Designing a minibinder for an MpsC domain protein

The target is the Na+-translocating membrane potential-generating system MpsC domain-containing protein from Cyanophyceae.

Target sequence: MEKQLYNLHPLKAPIENEVRRLFKIALGYELCQVECRVLESFDIVINVERRYSATESFLLQQCQPELAYDIGLTINQTLKGKLALSLIREFDLGVVEISLLEPATPRNFGLFVLIDRQPAKLSYLAGSK

Starting binder sequence: MSRPSVALLLGALAVFFFFEDEDEEGEERVIEVDDNTLTIEYGNFITTFTVTDDRIYIDIYVRTPNGDLVLVFRFESPRRR

In silico complex, binder last:
Amino acid sequence: MEKQLYNLHPLKAPIENEVRRLFKIALGYELCQVECRVLESFDIVINVERRYSATESFLLQQCQPELAYDIGLTINQTLKGKLALSLIREFDLGVVEISLLEPATPRNFGLFVLIDRQPAKLSYLAGSK
Amino acid sequence: MSRPSVALLLGALAVFFFFEDEDEEGEERVIEVDDNTLTIEYGNFITTFTVTDDRIYIDIYVRTPNGDLVLVFRFESPRRR
């Protein structure tokens, strides 16, 4: 029986750890739950559940929920950008783009990572990564 | 509906978060909380959030090599209840 089952485990944990690292560096806390899934297309879905930042918590405490929400989304967009660079540089992935999946909240959101899936097409163009 | 000044605040925060580079990587954050004030230090940037009875103030400073703080952005709006 021939198996074409790819074990996607080698990328899952390293990517999840990188997301946790970026949250710690950028926001000063480590309490997020991260799940990375590699699809059959080799695109990647990353689900994140995080705590409120100190800024978000403060603004909510001060009854400023709209500003807290907007800042929370901005934090996530910033981390999305940093993640894209890290996946390219540290993981040598052919990242085309990362998008936020809907529905989303500042504390619970998904990222879709579009990966270039045509290595054979790139072999004659490659010489650099 | 976002207001133009809120959009400017969010843009400034996004830009200053992007100024984190390798020299500032992993730098410890100092968070100071008072009754009406939050102060966050991130790399060379210091942000203060102050909420009074009727106003919200958000000031972003950059720390110069001399140790001085230079205000680079100020957001002020009426407080919402």
């Amino acid at each position: 029986m021939e198996k074409q089952l790819y074990n996607l485990h080698p990328l899952k944990a390293p990517i999840e750890n990188e997301v946790r690292r970026l949250f710690k560096i950028a926001l000063g806390y480590e309490l997020c739950q991260v799940e990375c899934r590699v699809l059959e297309s080799f695109d990647i879905v990353i689900n994140v559940e995080r705590r409120y930042s100190a800024t978000e918590s403060f603004l909510l405490q001060q009854c400023q929920p709209e500003l807290a929400y907007d800042i929370g989304l901005t934090i996530n967009q910033t981390l999305k950008g940093k993640l894209a660079l890290s996946l390219i540089r540290e993981f040598d992935l052919g990242v085309v783009e990362i998008s936020l999946l809907e529905p989303a909240t500042p504390r619970n959101f998904g990222l879709f990572v579009l990966i270039d899936r045509q290595p054979a097409k790139l072999s004659y163009l490659a010489g650099s990564k | 509906m976002s207001r133009p000044s809120v959009a400017l605040l969010l843009g400034a925060l996004a830009v200053f978060f992007f100024f984190e580079d390798e020299d500032e990587e992993g730098e410890e954050r100092v968070i100071e909380v008072d009754d009406n004030t939050l102060t966050i230090e991130y790399g060379n940037f210091i942000t203060t959030f102050t909420v009074t009875d009727d106003r919200i103030y958000i000031d972003i400073y950059v720390r110069t090599p001399n140790g001085d703080l230079v205000l680079v952005f100020r957001f002020e709006s009426p407080r919402r209840r």

Every structure and binding outcome here is a model's prediction, not a measurement.

We begin with L38Y. Leu38, on the binder's second strand, rests against the target's Thr55 and Phe58. By the model, this mutant is far less likely to bind, and it cannot be placed on the target with any confidence. Tyrosine's larger ring and polar hydroxyl may not fit a space that suits leucine.

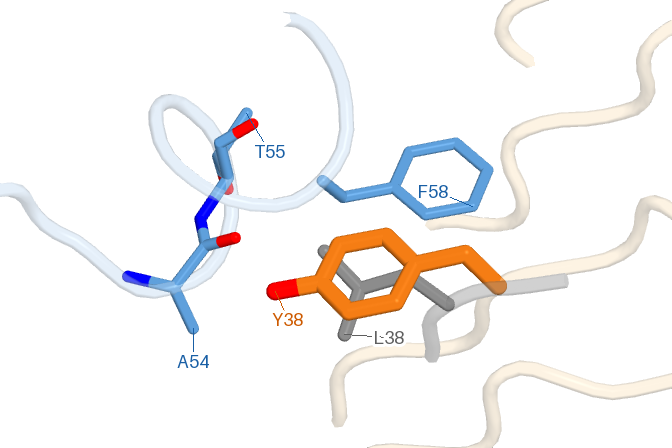
L38Y beside the target's Ala54, Thr55 and Phe58, with the old side chain gray, the new one orange and target residues blue. The close-ups each come from a single predicted structure, whose polar contacts are dashed; a bond that most other predictions lack is treated as absent in the text.

On the binder's third strand, V51N replaces a valine that lies against the target's Phe58 and Gln62. The predicted chance of binding falls sharply, and again no reliable complex emerges. Asparagine probably makes a poor neighbor for the phenyl ring, and it also favors a strand less than valine does.

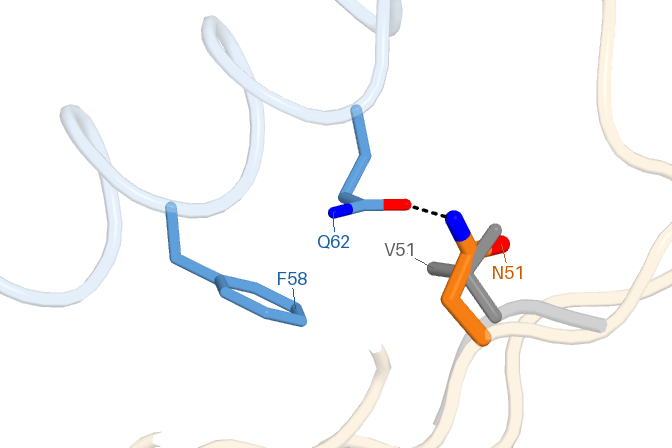
V51N with the target's Phe58 and Gln62.

F18K takes us to the binder's first helix, where Phe18 touches the target's Thr78. The model finds this mutant much less likely to bind. It offers no trustworthy arrangement to inspect, but a flexible, charged lysine is plausibly a poor substitute for a broad nonpolar ring.

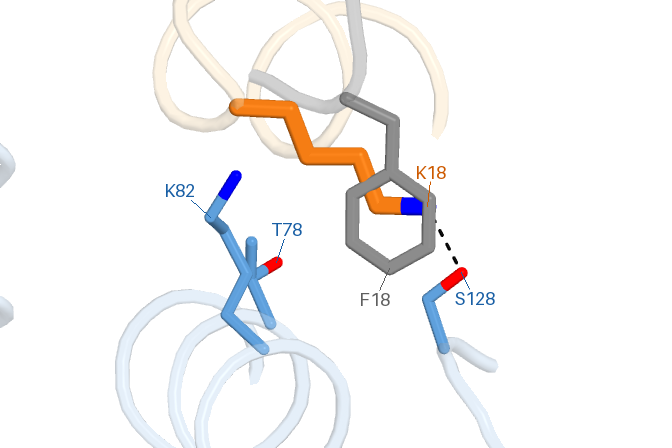
F18K with the target's Thr78, Lys82 and Ser128.

In I40T, the isoleucine being replaced sits on the binder's second strand and only grazes the target's Thr55. Binding is about as likely as before, by the model. Threonine keeps that light touch. Elsewhere, the backbone of binder Phe17 gains a hydrogen bond to target Lys82, while binder Ile31 leaves target Ala54. Both side chains branch near the backbone, which may make the swap easy, but we keep the starting design.

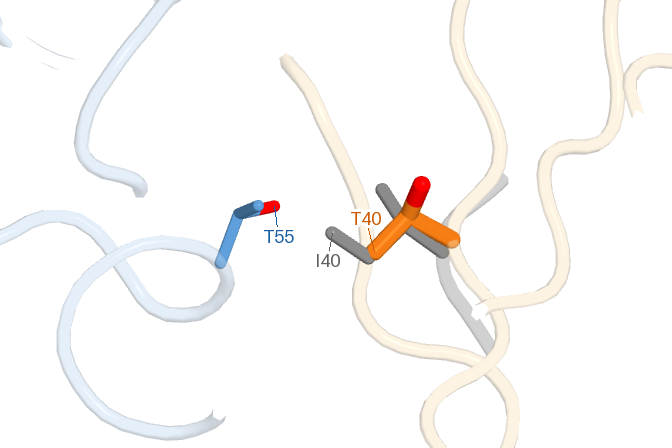
I40T next to the target's Thr55.

D35E alters a binder loop, where Asp35 hydrogen-bonds through its backbone to the target's Gln62. The model sees essentially no change in the likelihood of binding. Glutamate makes the same bond, as we might expect when the side chain takes no part in it, and the mutation is set aside.

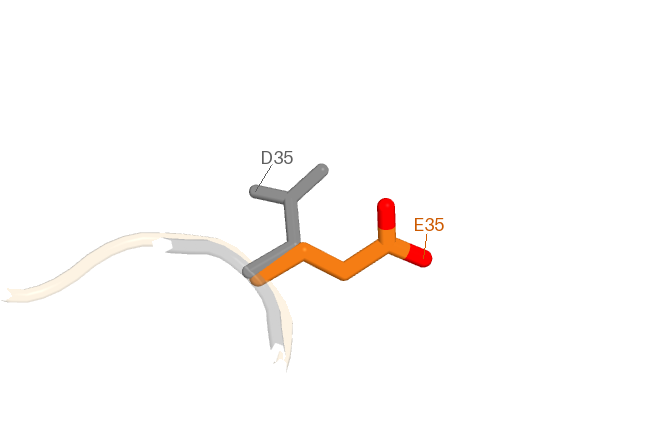
D35E, with no target residue near enough to draw.

Now consider A7E. Ala7 is in the binder's first helix and has no lasting contact with the target. This mutant is more likely to bind, by the model, and becomes the best design so far. Glu7 has no steady target partner either, so the contacts do not explain the gain. The following mutants all carry Glu7.

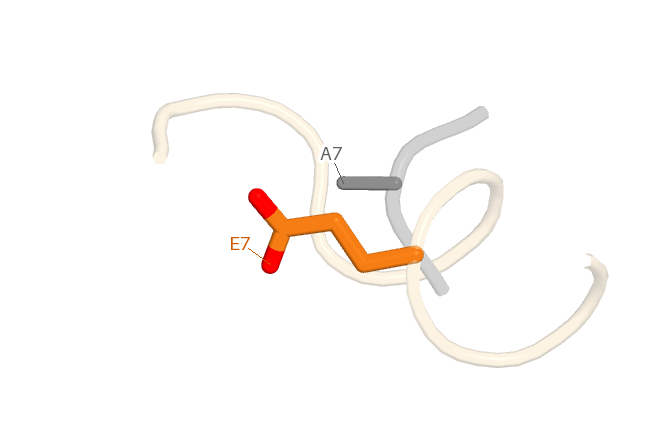
A7E, with no target residue within drawing range.

N36A shortens a binder loop residue that brushes the target's Phe58 and Gln62. The model rates the mutant less likely to bind than the best design so far. Alanine brushes the same residues, leaving no obvious cause at the interface. Asparagine can adopt backbone angles that help a chain turn, so the cost may lie in the loop's shape.

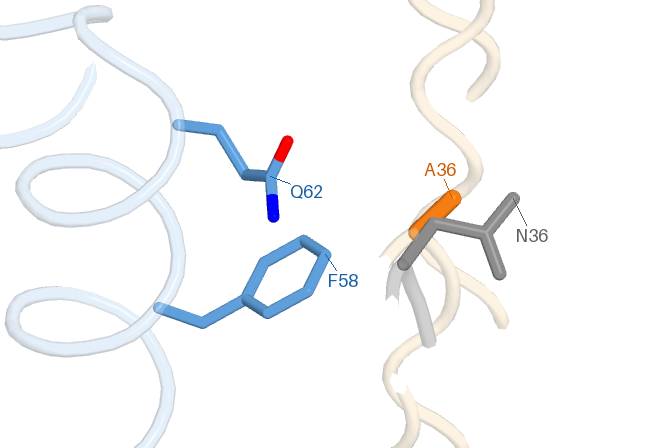
N36A near the target's Phe58 and Gln62.

On the binder's fourth strand, I56E replaces an isoleucine that leans on the target's Gln64. Predicted binding becomes less likely. Glu56 holds no steady contact, and the binder shifts. Its Glu28 now hydrogen-bonds to target Thr55, and its Ile58 and Phe75 reach target Gln64 and Leu67, respectively. Meanwhile, binder Arg29, Ile31 and Val51 lose their respective contacts with the target's Ile25 backbone, Ala54 and Phe58. A charge seems unable to stand in for nonpolar bulk at this edge.

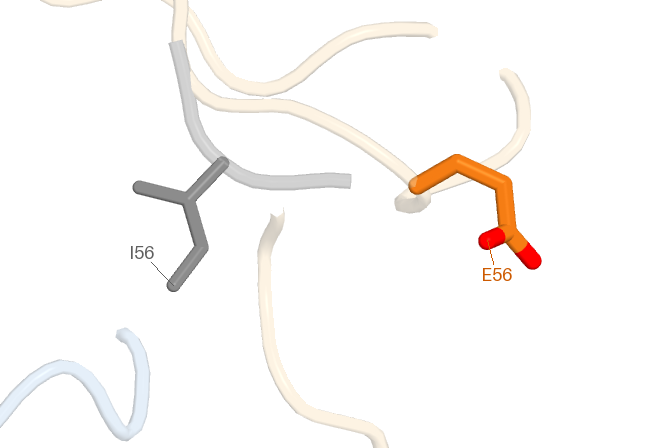
I56E, with the old binder laid onto the new pose and no target residue close enough to draw.

With L10K we return to the binder's first helix, where Leu10 nestles against the target's Asp70, Ile71 and Thr74. This mutant is less likely to bind, according to the model. Lysine still reaches Asp70 and Thr74 but loses Ile71, and no salt bridge appears. Although the nearby aspartate might seem to invite a positive charge, covering the isoleucine probably matters more.

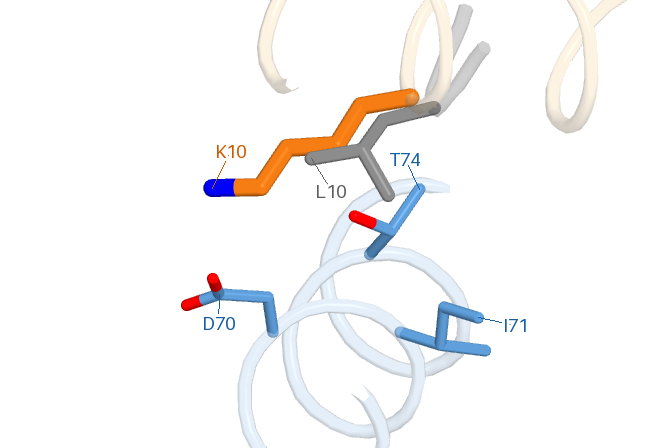
L10K facing the target's Asp70, Ile71 and Thr74.

E28L changes a binder loop glutamate that has no consistent target partner. The modelled chance of binding holds roughly level. Leu28 forms a hydrogen bond with target Ile25, backbone to backbone, but binder Arg29 loses its bond to that residue's backbone and binder Ile31 comes away from target Ala54. The gain and losses may cancel, and Glu28 stays.

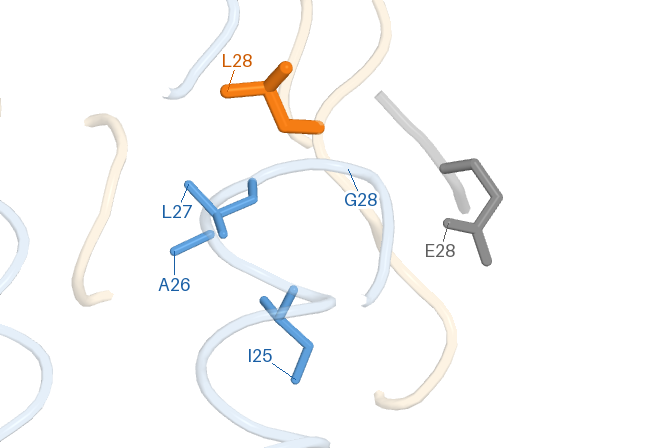
E28L with the target's Ile25, Ala26, Leu27 and Gly28, the old binder laid onto the new pose.

In F49P, the outgoing phenylalanine sits on the binder's third strand and covers the target's Thr55 and Phe58. The model judges binding less likely. Proline retains only Phe58, and binder Leu38 also loses Thr55. Proline is smaller and lacks the backbone NH used in strand pairing, so it may both uncover this patch and distort the sheet.

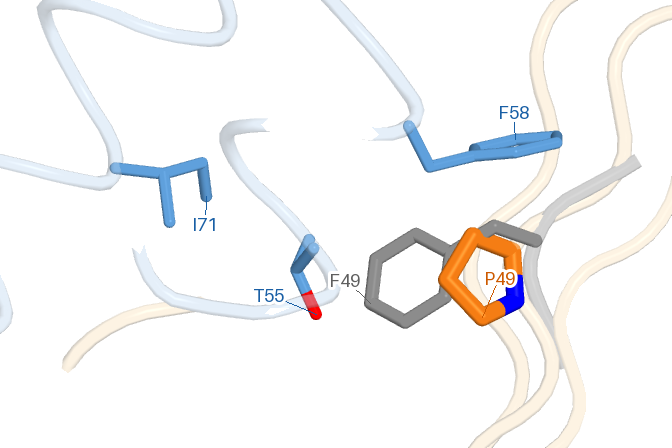
F49P with the target's Thr55, Phe58 and Ile71.

Y42K is on the binder's second strand, where Tyr42 makes only glancing contact with the target's Ile25. By the model, this mutant is far more likely to bind, and it becomes the best design so far. Lys42 hydrogen-bonds to the backbone of Ile25. Binder Phe17 settles against target Ala26 and Thr55, and binder Glu20 against Ile25, while binder Arg29 gives up its Ile25 bond and binder Ile31 leaves target Ala54.

Ile25 lies near the end of a target helix, where exposed backbone carbonyls welcome a positively charged donor. Lysine may cap that end, and removing the tyrosine ring may let the binder's helix sit closer. We carry Glu7 and Lys42 forward together.

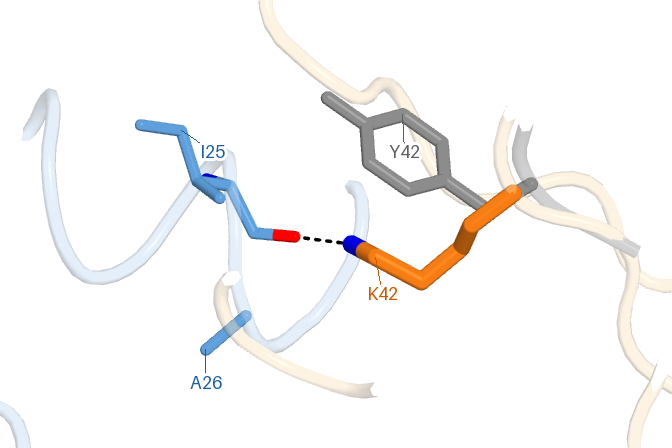
Y42K beside the target's Ile25 and Ala26.

F18M revisits binder Phe18, which now fits among the target's Ala26, Ile75, Thr78, Leu79 and Lys82. The model makes this mutant much less likely to bind. Methionine keeps only Thr78 and Lys82. Binder Ala14 also loses target Thr78, and binder Glu20 loses both its contact with target Ile25 and its salt bridge to target Arg21. Taken with the earlier lysine mutant, this suggests that the site needs the ring's breadth and rigidity as well as its nonpolar character.

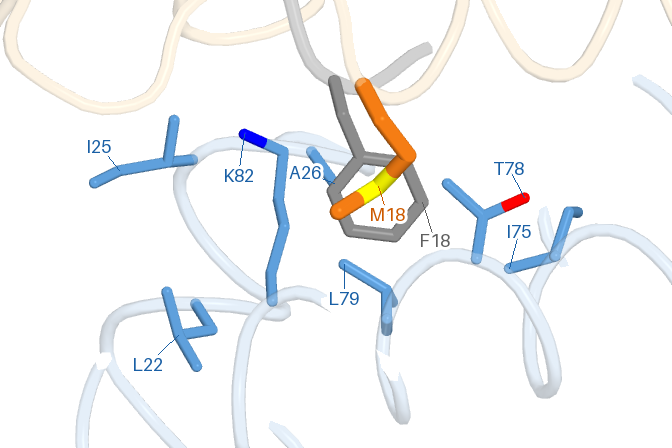
F18M among the target's Leu22, Ile25, Ala26, Ile75, Thr78, Leu79 and Lys82.

D35S returns to the binder aspartate whose backbone bonds to the target's Gln62. The predicted likelihood of binding hardly moves, and we keep Asp35. Serine preserves the bond just as glutamate did, so neither side-chain length nor charge appears to matter much here.

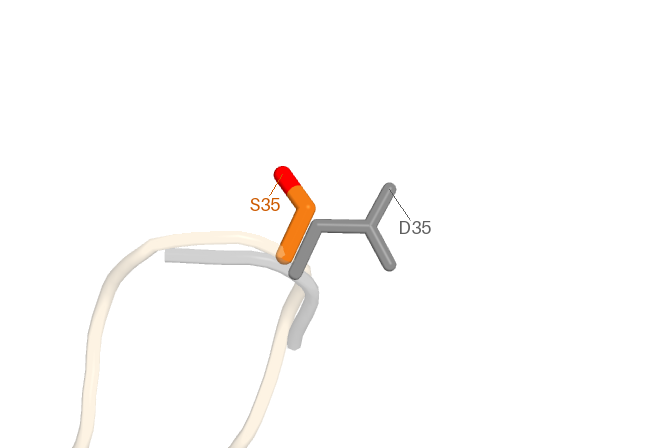
D35S, with no target residue close enough to show.

F17E replaces a ring on the binder's first helix that contacts the target's Ala26, Thr55, Ile71 and Ile75. Binding is far less likely, by the model. Glutamate finds no stable partner, and the binder moves. Its Ala14 leaves target Thr78, its Phe18 leaves target Leu79, and its Glu20 loses the salt bridge to target Arg21. Binder Arg29 bonds to the target's Ala26 backbone and binder Ile31 returns to target Ala54, much as in the starting design. Burying a charge in this largely nonpolar hollow is probably too costly.

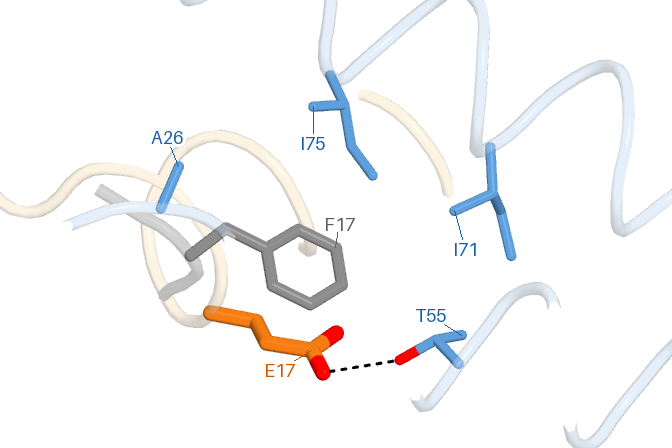
F17E with the target's Ala26, Thr55, Ile71 and Ile75.

L10K comes up again, now with Lys42 present and binder Leu10 still against the target's Asp70, Ile71 and Thr74. The model finds the mutant less likely to bind. This time lysine merely skims Thr74. Ile71 is lost in both settings, which supports the idea that this position needs a nonpolar side chain.

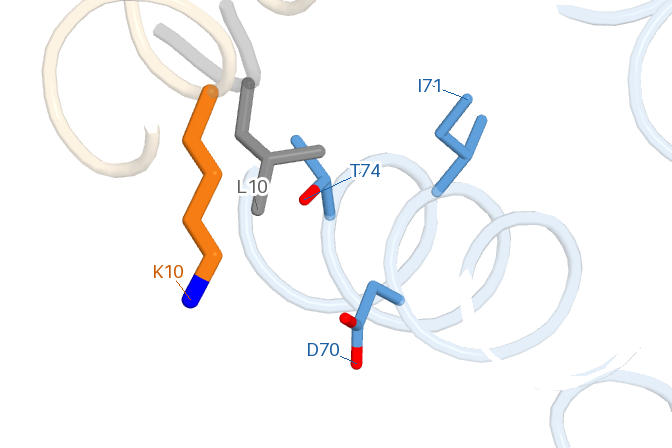
L10K in the Lys42 design, with the target's Asp70, Ile71 and Thr74.

V6L enlarges a valine in the binder's first helix that makes no steady target contact. The mutant is neither more nor less likely to bind, as far as the model can tell. Leucine just reaches the target's Leu67 and Asp70, probably too lightly to help, and Val6 is retained.

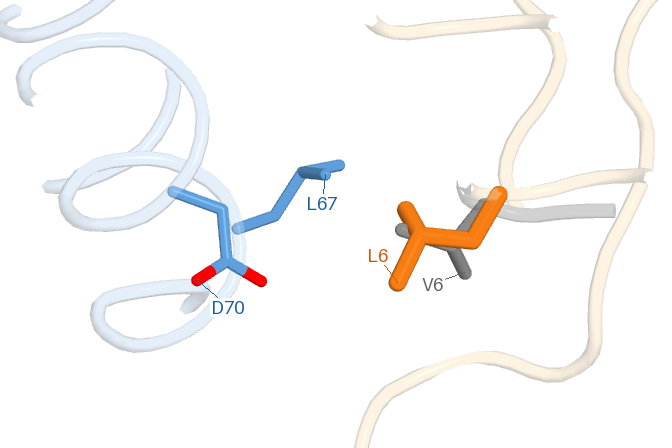
V6L near the target's Leu67 and Asp70.

K42M replaces the binder lysine that hydrogen-bonds to the target's Ile25 backbone. The modelled likelihood of binding drops steeply. Methionine makes no lasting contact, and binder Glu20 loses its salt bridge to target Arg21. Binder Arg29 bonds to the target backbone at Ile25 and Ala26, and binder Ile31 regains target Ala54. Methionine is long and flexible like lysine but has no amino group, so removing tyrosine's ring is apparently not enough. The charged donor itself seems to matter.

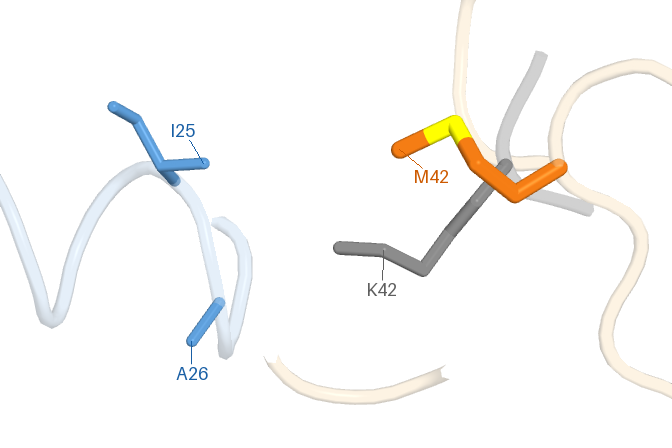
K42M beside the target's Ile25 and Ala26.

The best design overall is A7E/Y42K. By the model, it is far more likely to bind than the starting design, and its interface is predicted with confidence.

Final binder sequence: MSRPSVELLLGALAVFFFFEDEDEEGEERVIEVDDNTLTIEKGNFITTFTVTDDRIYIDIYVRTPNGDLVLVFRFESPRRR

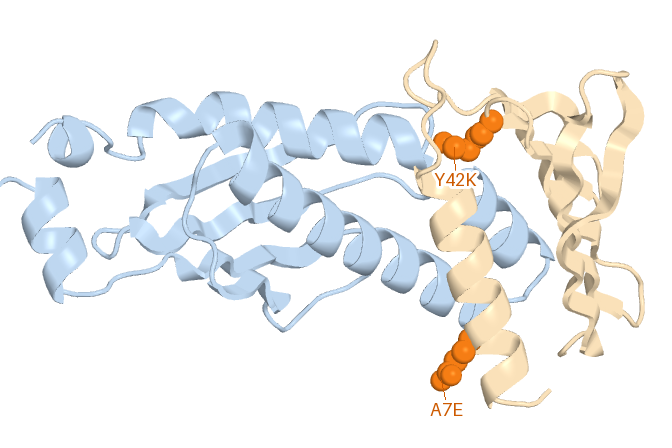
The final complex, with the target pale blue, the binder pale orange and the changed side chains, Glu7 and Lys42, as orange spheres.

So what does this target want? The predictions favor nonpolar side chains on the binder's first helix: phenylalanines at 17 and 18 for the hollow around target Ala26 and Ile75, and leucine at 10 over target Ile71. On the binder's sheet, they favor Leu38, Phe49 and Val51 around target Phe58, with Ile56 beside target Gln64 and Leu67. At the rim, they favor lysine at binder position 42, bonding to the target's Ile25 backbone. Binder Glu7 and Asn36 are also preferred, for reasons the contacts leave open, while positions 6, 28, 35 and 40 tolerate the changes tried.

The predictions argue against charged or polar replacements at binder positions 10, 17, 18, 51 and 56, against tyrosine at 38 and proline in the strand at 49, and against methionine in place of either the ring at 18 or the amino group at 42.